# A minibinder against von Willebrand factor A domain-containing protein 5A

Target, from Otophysi (possibly a single domain): MDPLLQLVSLLQLVSLQKASGCWELNASLAAVFGKTESEVANHRPAQVDGSVWATVLALIWLYACRSDDQVEWQFVAMKAASWIRSQKPEGLSQCVSDGNVLLGGQVTEGMLGI

Starting binder, 84 residues: RRMSARELLDAMRRIAREHGFPIGPSFERFLERKLREADDSSDGSDEEVAELTDRLLDALYSYFENIRENYLAEAAADDDDDDD

A model of the two together, with the target as the first chain:
């Protein structure tokens, strides 16, 4: 049961990634994290764009929750990190810190490549 | 109705072929491992397992559509099995 749900969640996350490499902050994405859209939105740092927040969360989820499967999502993660860097976002350290709190991870900007 | 791990893998292979992305050996081993782990846990009701199975096949369809259209389409023209 749990391994099957893990596989479904990974495939769903990848299916939501936009061609640019980002995710939208919406209920479909929050469900991958086991959260409501409101839970995810309420934890977003005020200065951080919604798509940057969503994309950082997706990266944290992959690295913290799916580390055993990294070969399967490494290109997804590379594209997402590249997109984040292209946005030159403010508040990225806070974004990663708050994302770790929300998702129970301990990943660094360096691990995410952003 | 519950599908066996072999029946699920066969269905996933069919979906991948329909999208032009045959499942490569590495991804196939990953899927087999996850399906075997799911069988070993055997903690869901038959209805719950059947529902998750349906969601898995739908998610796999969406996954390959995304990969083909948005992420690997240009790279996939030459060598798509290894880039999955």

The site is mostly helical. Target Leu4, Leu5, Leu7, Val8, Leu11 and Val14 form a hydrophobic strip, bordered by the acidic target residues Asp2, Asp69 and Glu72. Binder helices 2 and 3 lie against it. Below, residues belong to the binder unless marked as the target's.

All structures and outcomes here are computed, and none is measured. Each design is compared with the baseline, the best design so far.

## L56Q + L60F

L56Q + L60F gives a large predicted loss. Leu56 rests on target Leu7 and Val8, and Leu60 on target Leu11. The variant cannot be placed reliably, so its contacts are unknown. Burying a polar amide or crowding in a ring could each disturb this hydrophobic patch.

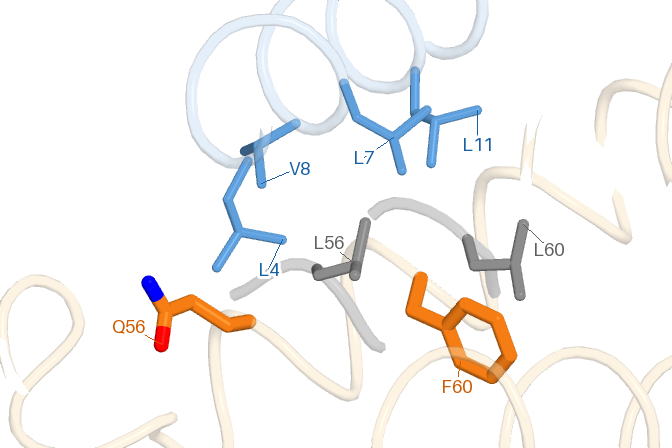
L56Q + L60F laid onto the earlier pose by target Leu4, Leu7, Val8 and Leu11, with old side chains gray, new ones orange and target residues blue. Each close-up shows one of several predicted models, with close polar atoms joined by dashes; the description keeps to bonds found in a majority of the models.

## R33L + E48D

With R33L + E48D, the design ranks lower and its pose is uncertain. Leucine cannot replace the salt bridge from Arg33, on helix 2, to target Asp69. That is a plausible cause, though shortening Glu48, which has no steady target contact, may also matter.

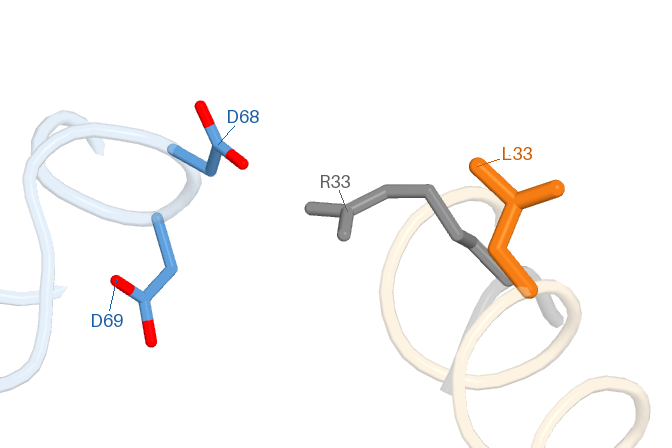
R33L beside target Asp68 and Asp69.

## E48D + A59M

E48D + A59M makes a much poorer predicted binder, with no dependable pose. The small Ala59 on helix 3 sits against target Leu11, where methionine may not fit. E48D appears in this loss and the previous one, so its share remains open.

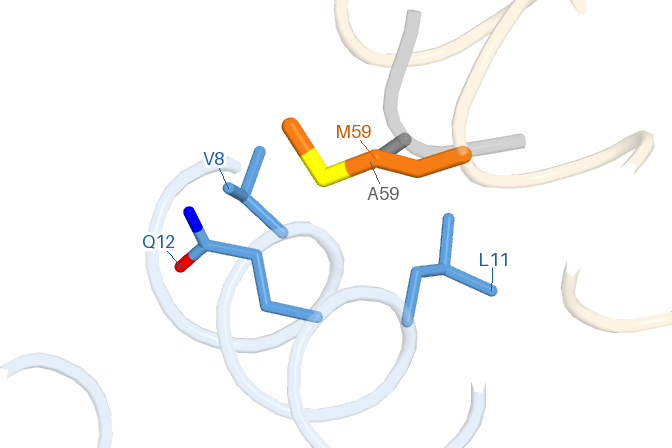
A59M beside target Val8, Leu11 and Gln12.

## S26R + A38H

S26R + A38H brings a predicted gain and becomes the baseline. On helix 2, Ser26 only grazes target Glu72, whereas the longer Arg26 lies against target Val71. His38 keeps alanine's contact with target Leu4 and adds a hydrogen bond to target Asp2. Elsewhere, Glu74 gains a salt bridge to target Lys79. Either change may help by extending the interface at its edge.

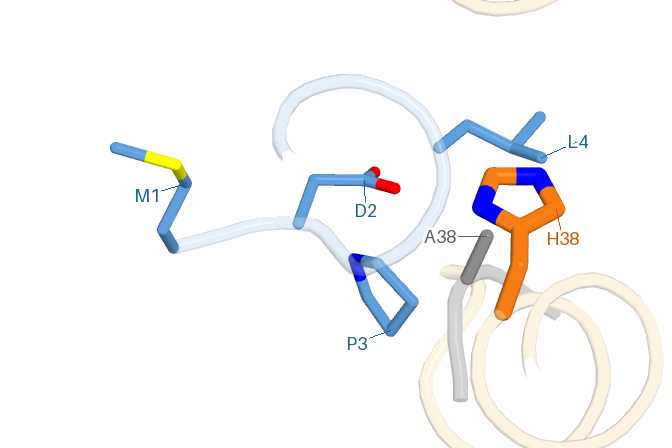
A38H beside target Met1, Asp2, Pro3 and Leu4.

## L31W + N70Y

The design with L31W + N70Y ranks lower. Trp31 meets target Leu7, just as leucine does. On helix 3, Asn70 touches target Ala19 and hydrogen bonds to its backbone, while Tyr70 lies on target Phe75 and Lys79 instead. Glu69 replaces Glu74 as that lysine's partner. The lost hydrogen bond or the bulk of tryptophan could be responsible.

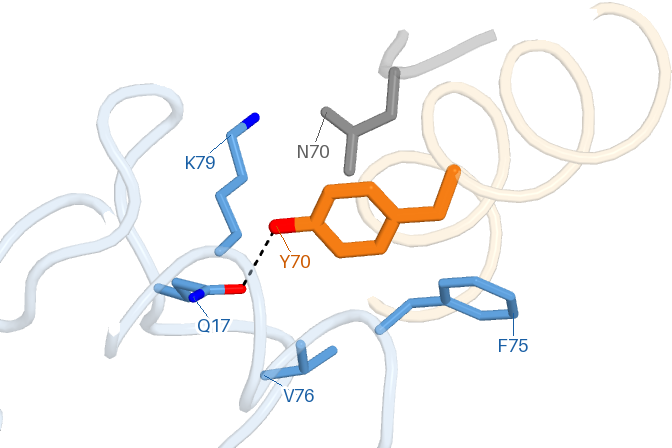
N70Y near target Gln17, Phe75, Val76 and Lys79, with the old binder laid onto the new pose.

## G44L + R55K

G44L + R55K ranks higher, and both changes carry forward. The loop residue Gly44 has no steady partner, but Leu44 reaches target Asp2. Ser42 gains a hydrogen bond to that aspartate, and His38 settles against target Asp2 and Pro3. Lys55 touches target Val8 more lightly than arginine does. The contacts suggest a better-seated loop, although neither change is tested alone.

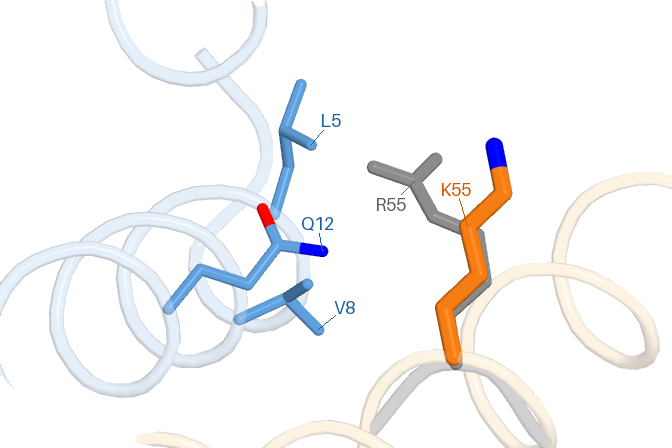
R55K beside target Leu5, Val8 and Gln12.

## F27R

F27R yields a better predicted binder and the next baseline. Phe27 on helix 2 merely brushes target Leu11 and Glu72, while Arg27 forms a salt bridge with that glutamate. Ala59 also gains contact with target Gln12, and Asn70 hydrogen bonds to the backbone of target Ala19, though Phe30 leaves target Leu10. This single change earns the credit, probably because a long cationic side chain suits the acidic border better than a loosely packed ring.

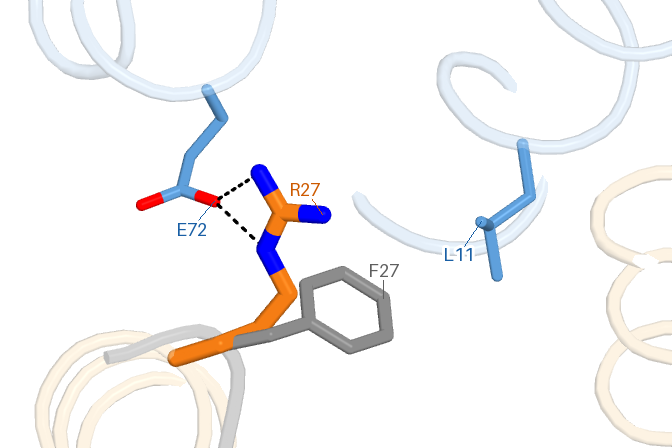
F27R beside target Leu11 and Glu72.

## P22I + K55E

A large predicted loss follows P22I + K55E, and no reliable pose emerges. Pro22 is a loop residue without a steady target contact, while Lys55 lies on target Val8 in this baseline. Reversing its charge may be costly between two acidic proteins, and replacing proline may loosen the loop.

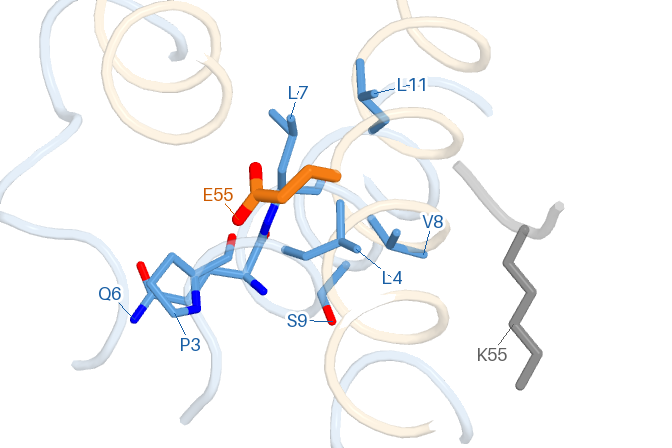
K55E laid onto the earlier pose, near target Leu4, Leu7, Val8 and Leu11.

## E37A + S62A

E37A + S62A is a predicted gain and joins the baseline. Position 37 still rests on target Pro3, and position 62 still skims target Ser15, so the contacts do not explain the result. Alanine may stabilize both helices, and removing a negative charge may ease repulsion.

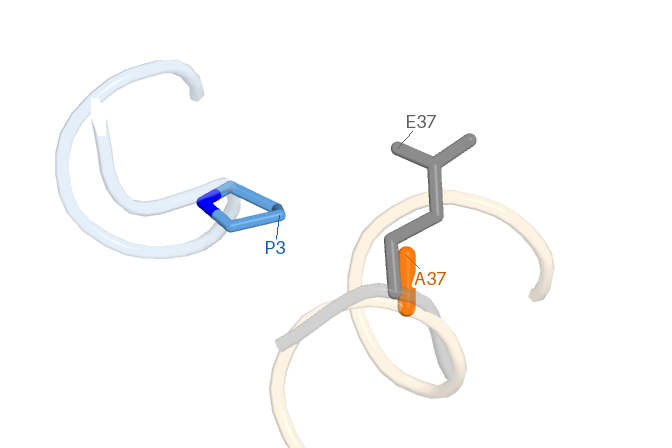
E37A beside target Pro3.

## P22I + A73E

P22I + A73E ranks below the baseline. Ile22, like proline, makes no lasting target contact. Glu73 on helix 3 just reaches target Ala19, where alanine has no steady contact. Asn70 loses its hydrogen bond there, and Ala59 loses target Gln12. Helix 3 may sit less well, though either change could be the cause.

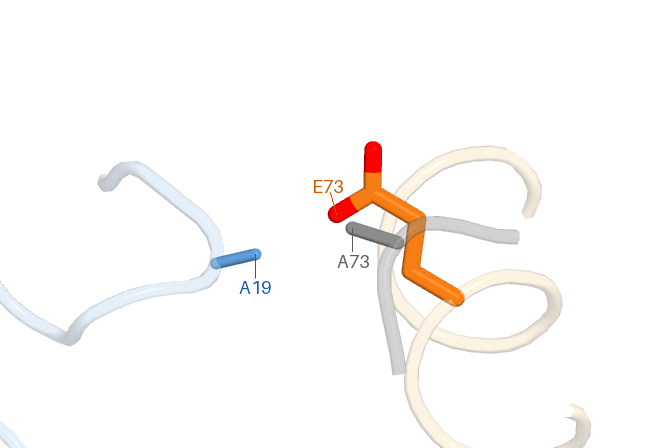
A73E beside target Ala19.

## R27Y + Y63L

R27Y + Y63L produces a poorer predicted binder. Tyr27 trades the salt bridge with target Glu72 for a glancing contact. Leu63 keeps target Val14 and Ser15 but lacks tyrosine's reach to target Leu11. Phe30 gains target Leu10, while His38 loses packing against target Asp2 and Pro3. Both the missing charge and the smaller side chain plausibly contribute.

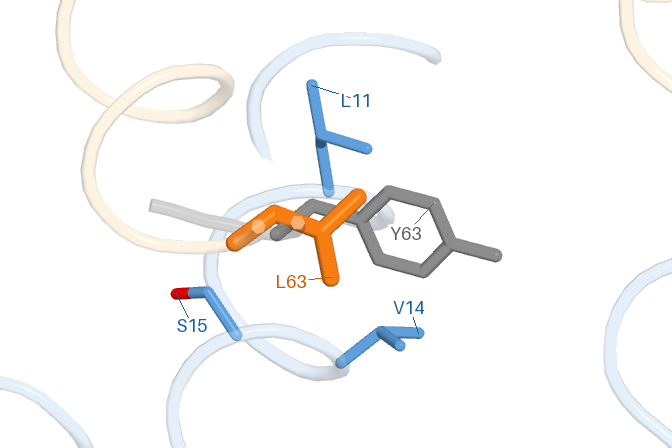
Y63L beside target Leu11, Val14 and Ser15.

## S4T + R27F

S4T + R27F results in a predicted loss. Loop position 4 has no steady target contact in either form. Restoring Phe27 replaces the salt bridge with faint contacts to target Leu11 and Glu72, and Ala59 loses target Gln12. This mirrors F27R and supports the value of arginine here.

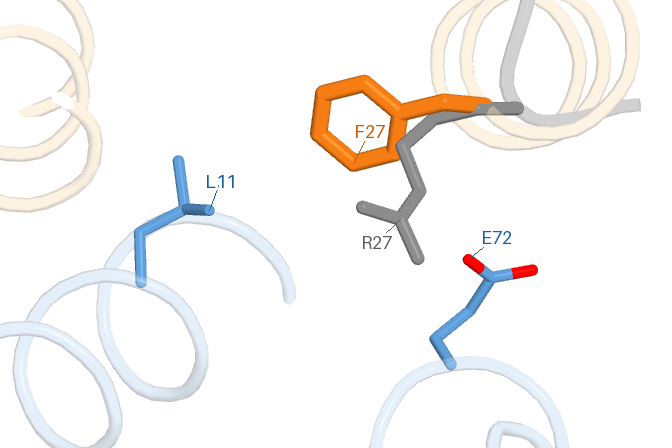
R27F beside target Leu11 and Glu72.

## S41E

S41E leaves the ranking about level and is not kept. Ser41, at the end of helix 2, has no regular partner on the target, and Glu41 only grazes target Pro3. His38 stops packing against target Asp2 at little apparent cost. The position seems peripheral enough to accept a charge.

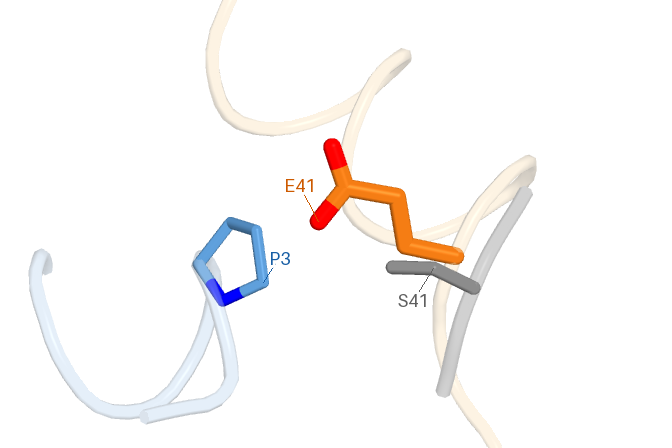
S41E beside target Pro3.

## L35M + L44K

With L35M + L44K, the design ranks lower. Leu35 on helix 2 sits against target Leu7, a contact that the more flexible methionine does not hold. Lys44 touches target Asp2 as leucine does, but forms no salt bridge despite the opposite charges. Lost hydrophobic packing is a reasonable explanation, though it is not isolated.

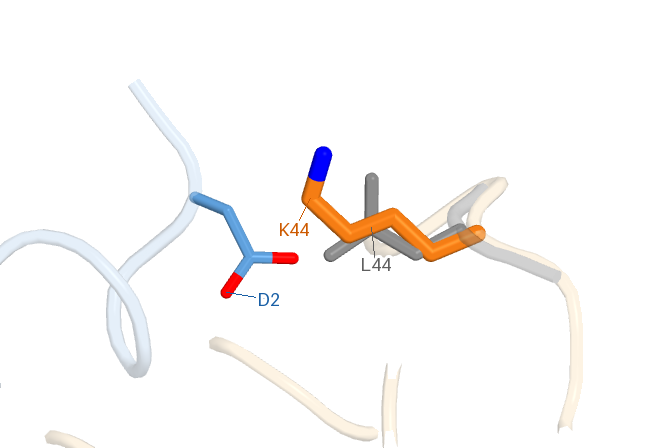
L44K beside target Asp2.

## Y63F

Y63F is essentially neutral in the prediction, and the baseline keeps tyrosine. Both rings cover target Leu11, Val14 and Ser15, although the variant loses the hydrogen bond from Asn70 to target Ala19. The hydroxyl appears dispensable, and losing that hydrogen bond need not lower a design's rank.

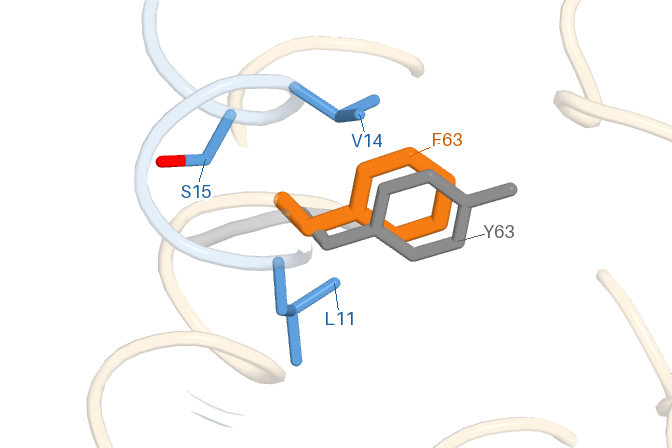
Y63F beside target Leu11, Val14 and Ser15.

## L44Q + A62F

L44Q + A62F ranks far lower. Gln44 retains only a trace of leucine's contact with target Asp2, and Ser42 loses its hydrogen bond there. Phe62, like alanine, hardly meets target Ser15, while Asn70 switches its hydrogen bond from target Ala19 to target Lys79. A loosened loop or a bulky ring shifting helix 3 could account for the loss.

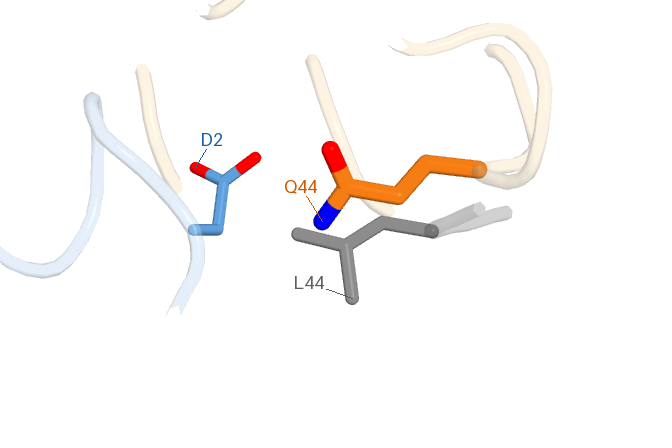
L44Q beside target Asp2.

## The final design

The best design is the baseline reached with E37A + S62A. It carries S26R + F27R + E37A + A38H + G44L + R55K + S62A, ranks far higher than the start, and has a confidently predicted interface.

Final sequence: RRMSARELLDAMRRIAREHGFPIGPRRERFLERKLRAHDDSSDLSDEEVAELTDKLLDALYAYFENIRENYLAEAAADDDDDDD

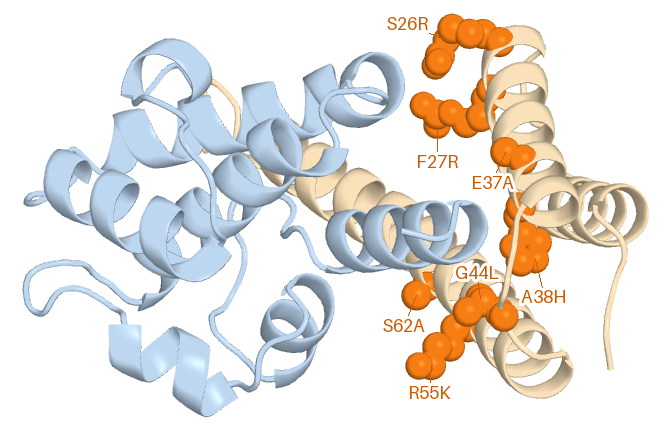
The whole final complex, with the target pale blue, the binder pale orange and side chains that differ from the start as orange spheres.

## What this target wants

The predictions favor a closely fitted hydrophobic center. Phe30, Leu31, Leu35, Leu52, Leu56, Ala59 and Leu60 cover the target's nonpolar strip, and either tyrosine or phenylalanine at 63 extends that cover to target Val14.

At the acidic border, they favor cations and hydrogen bond donors. Arg27 has the clearest support, and in the final model both it and Arg26 pair with target Glu72, while Lys34 pairs with target Asp69. His38, Ser42 and the nonpolar Leu44 gather around target Asp2. At the other end, the amides of Asn66 and Asn70 hydrogen bond to the target's backbone. Alanines at 37 and 62 are favored together.

The predictions disfavor designs with extra bulk at 31, 59, 60, 62 or 70, a polar residue at 44 or 56, glutamate at 55, methionine at 35, leucine at 63, or arginine removed from 27 or 33. These cautions come from paired changes, so the blame on any one position remains tentative.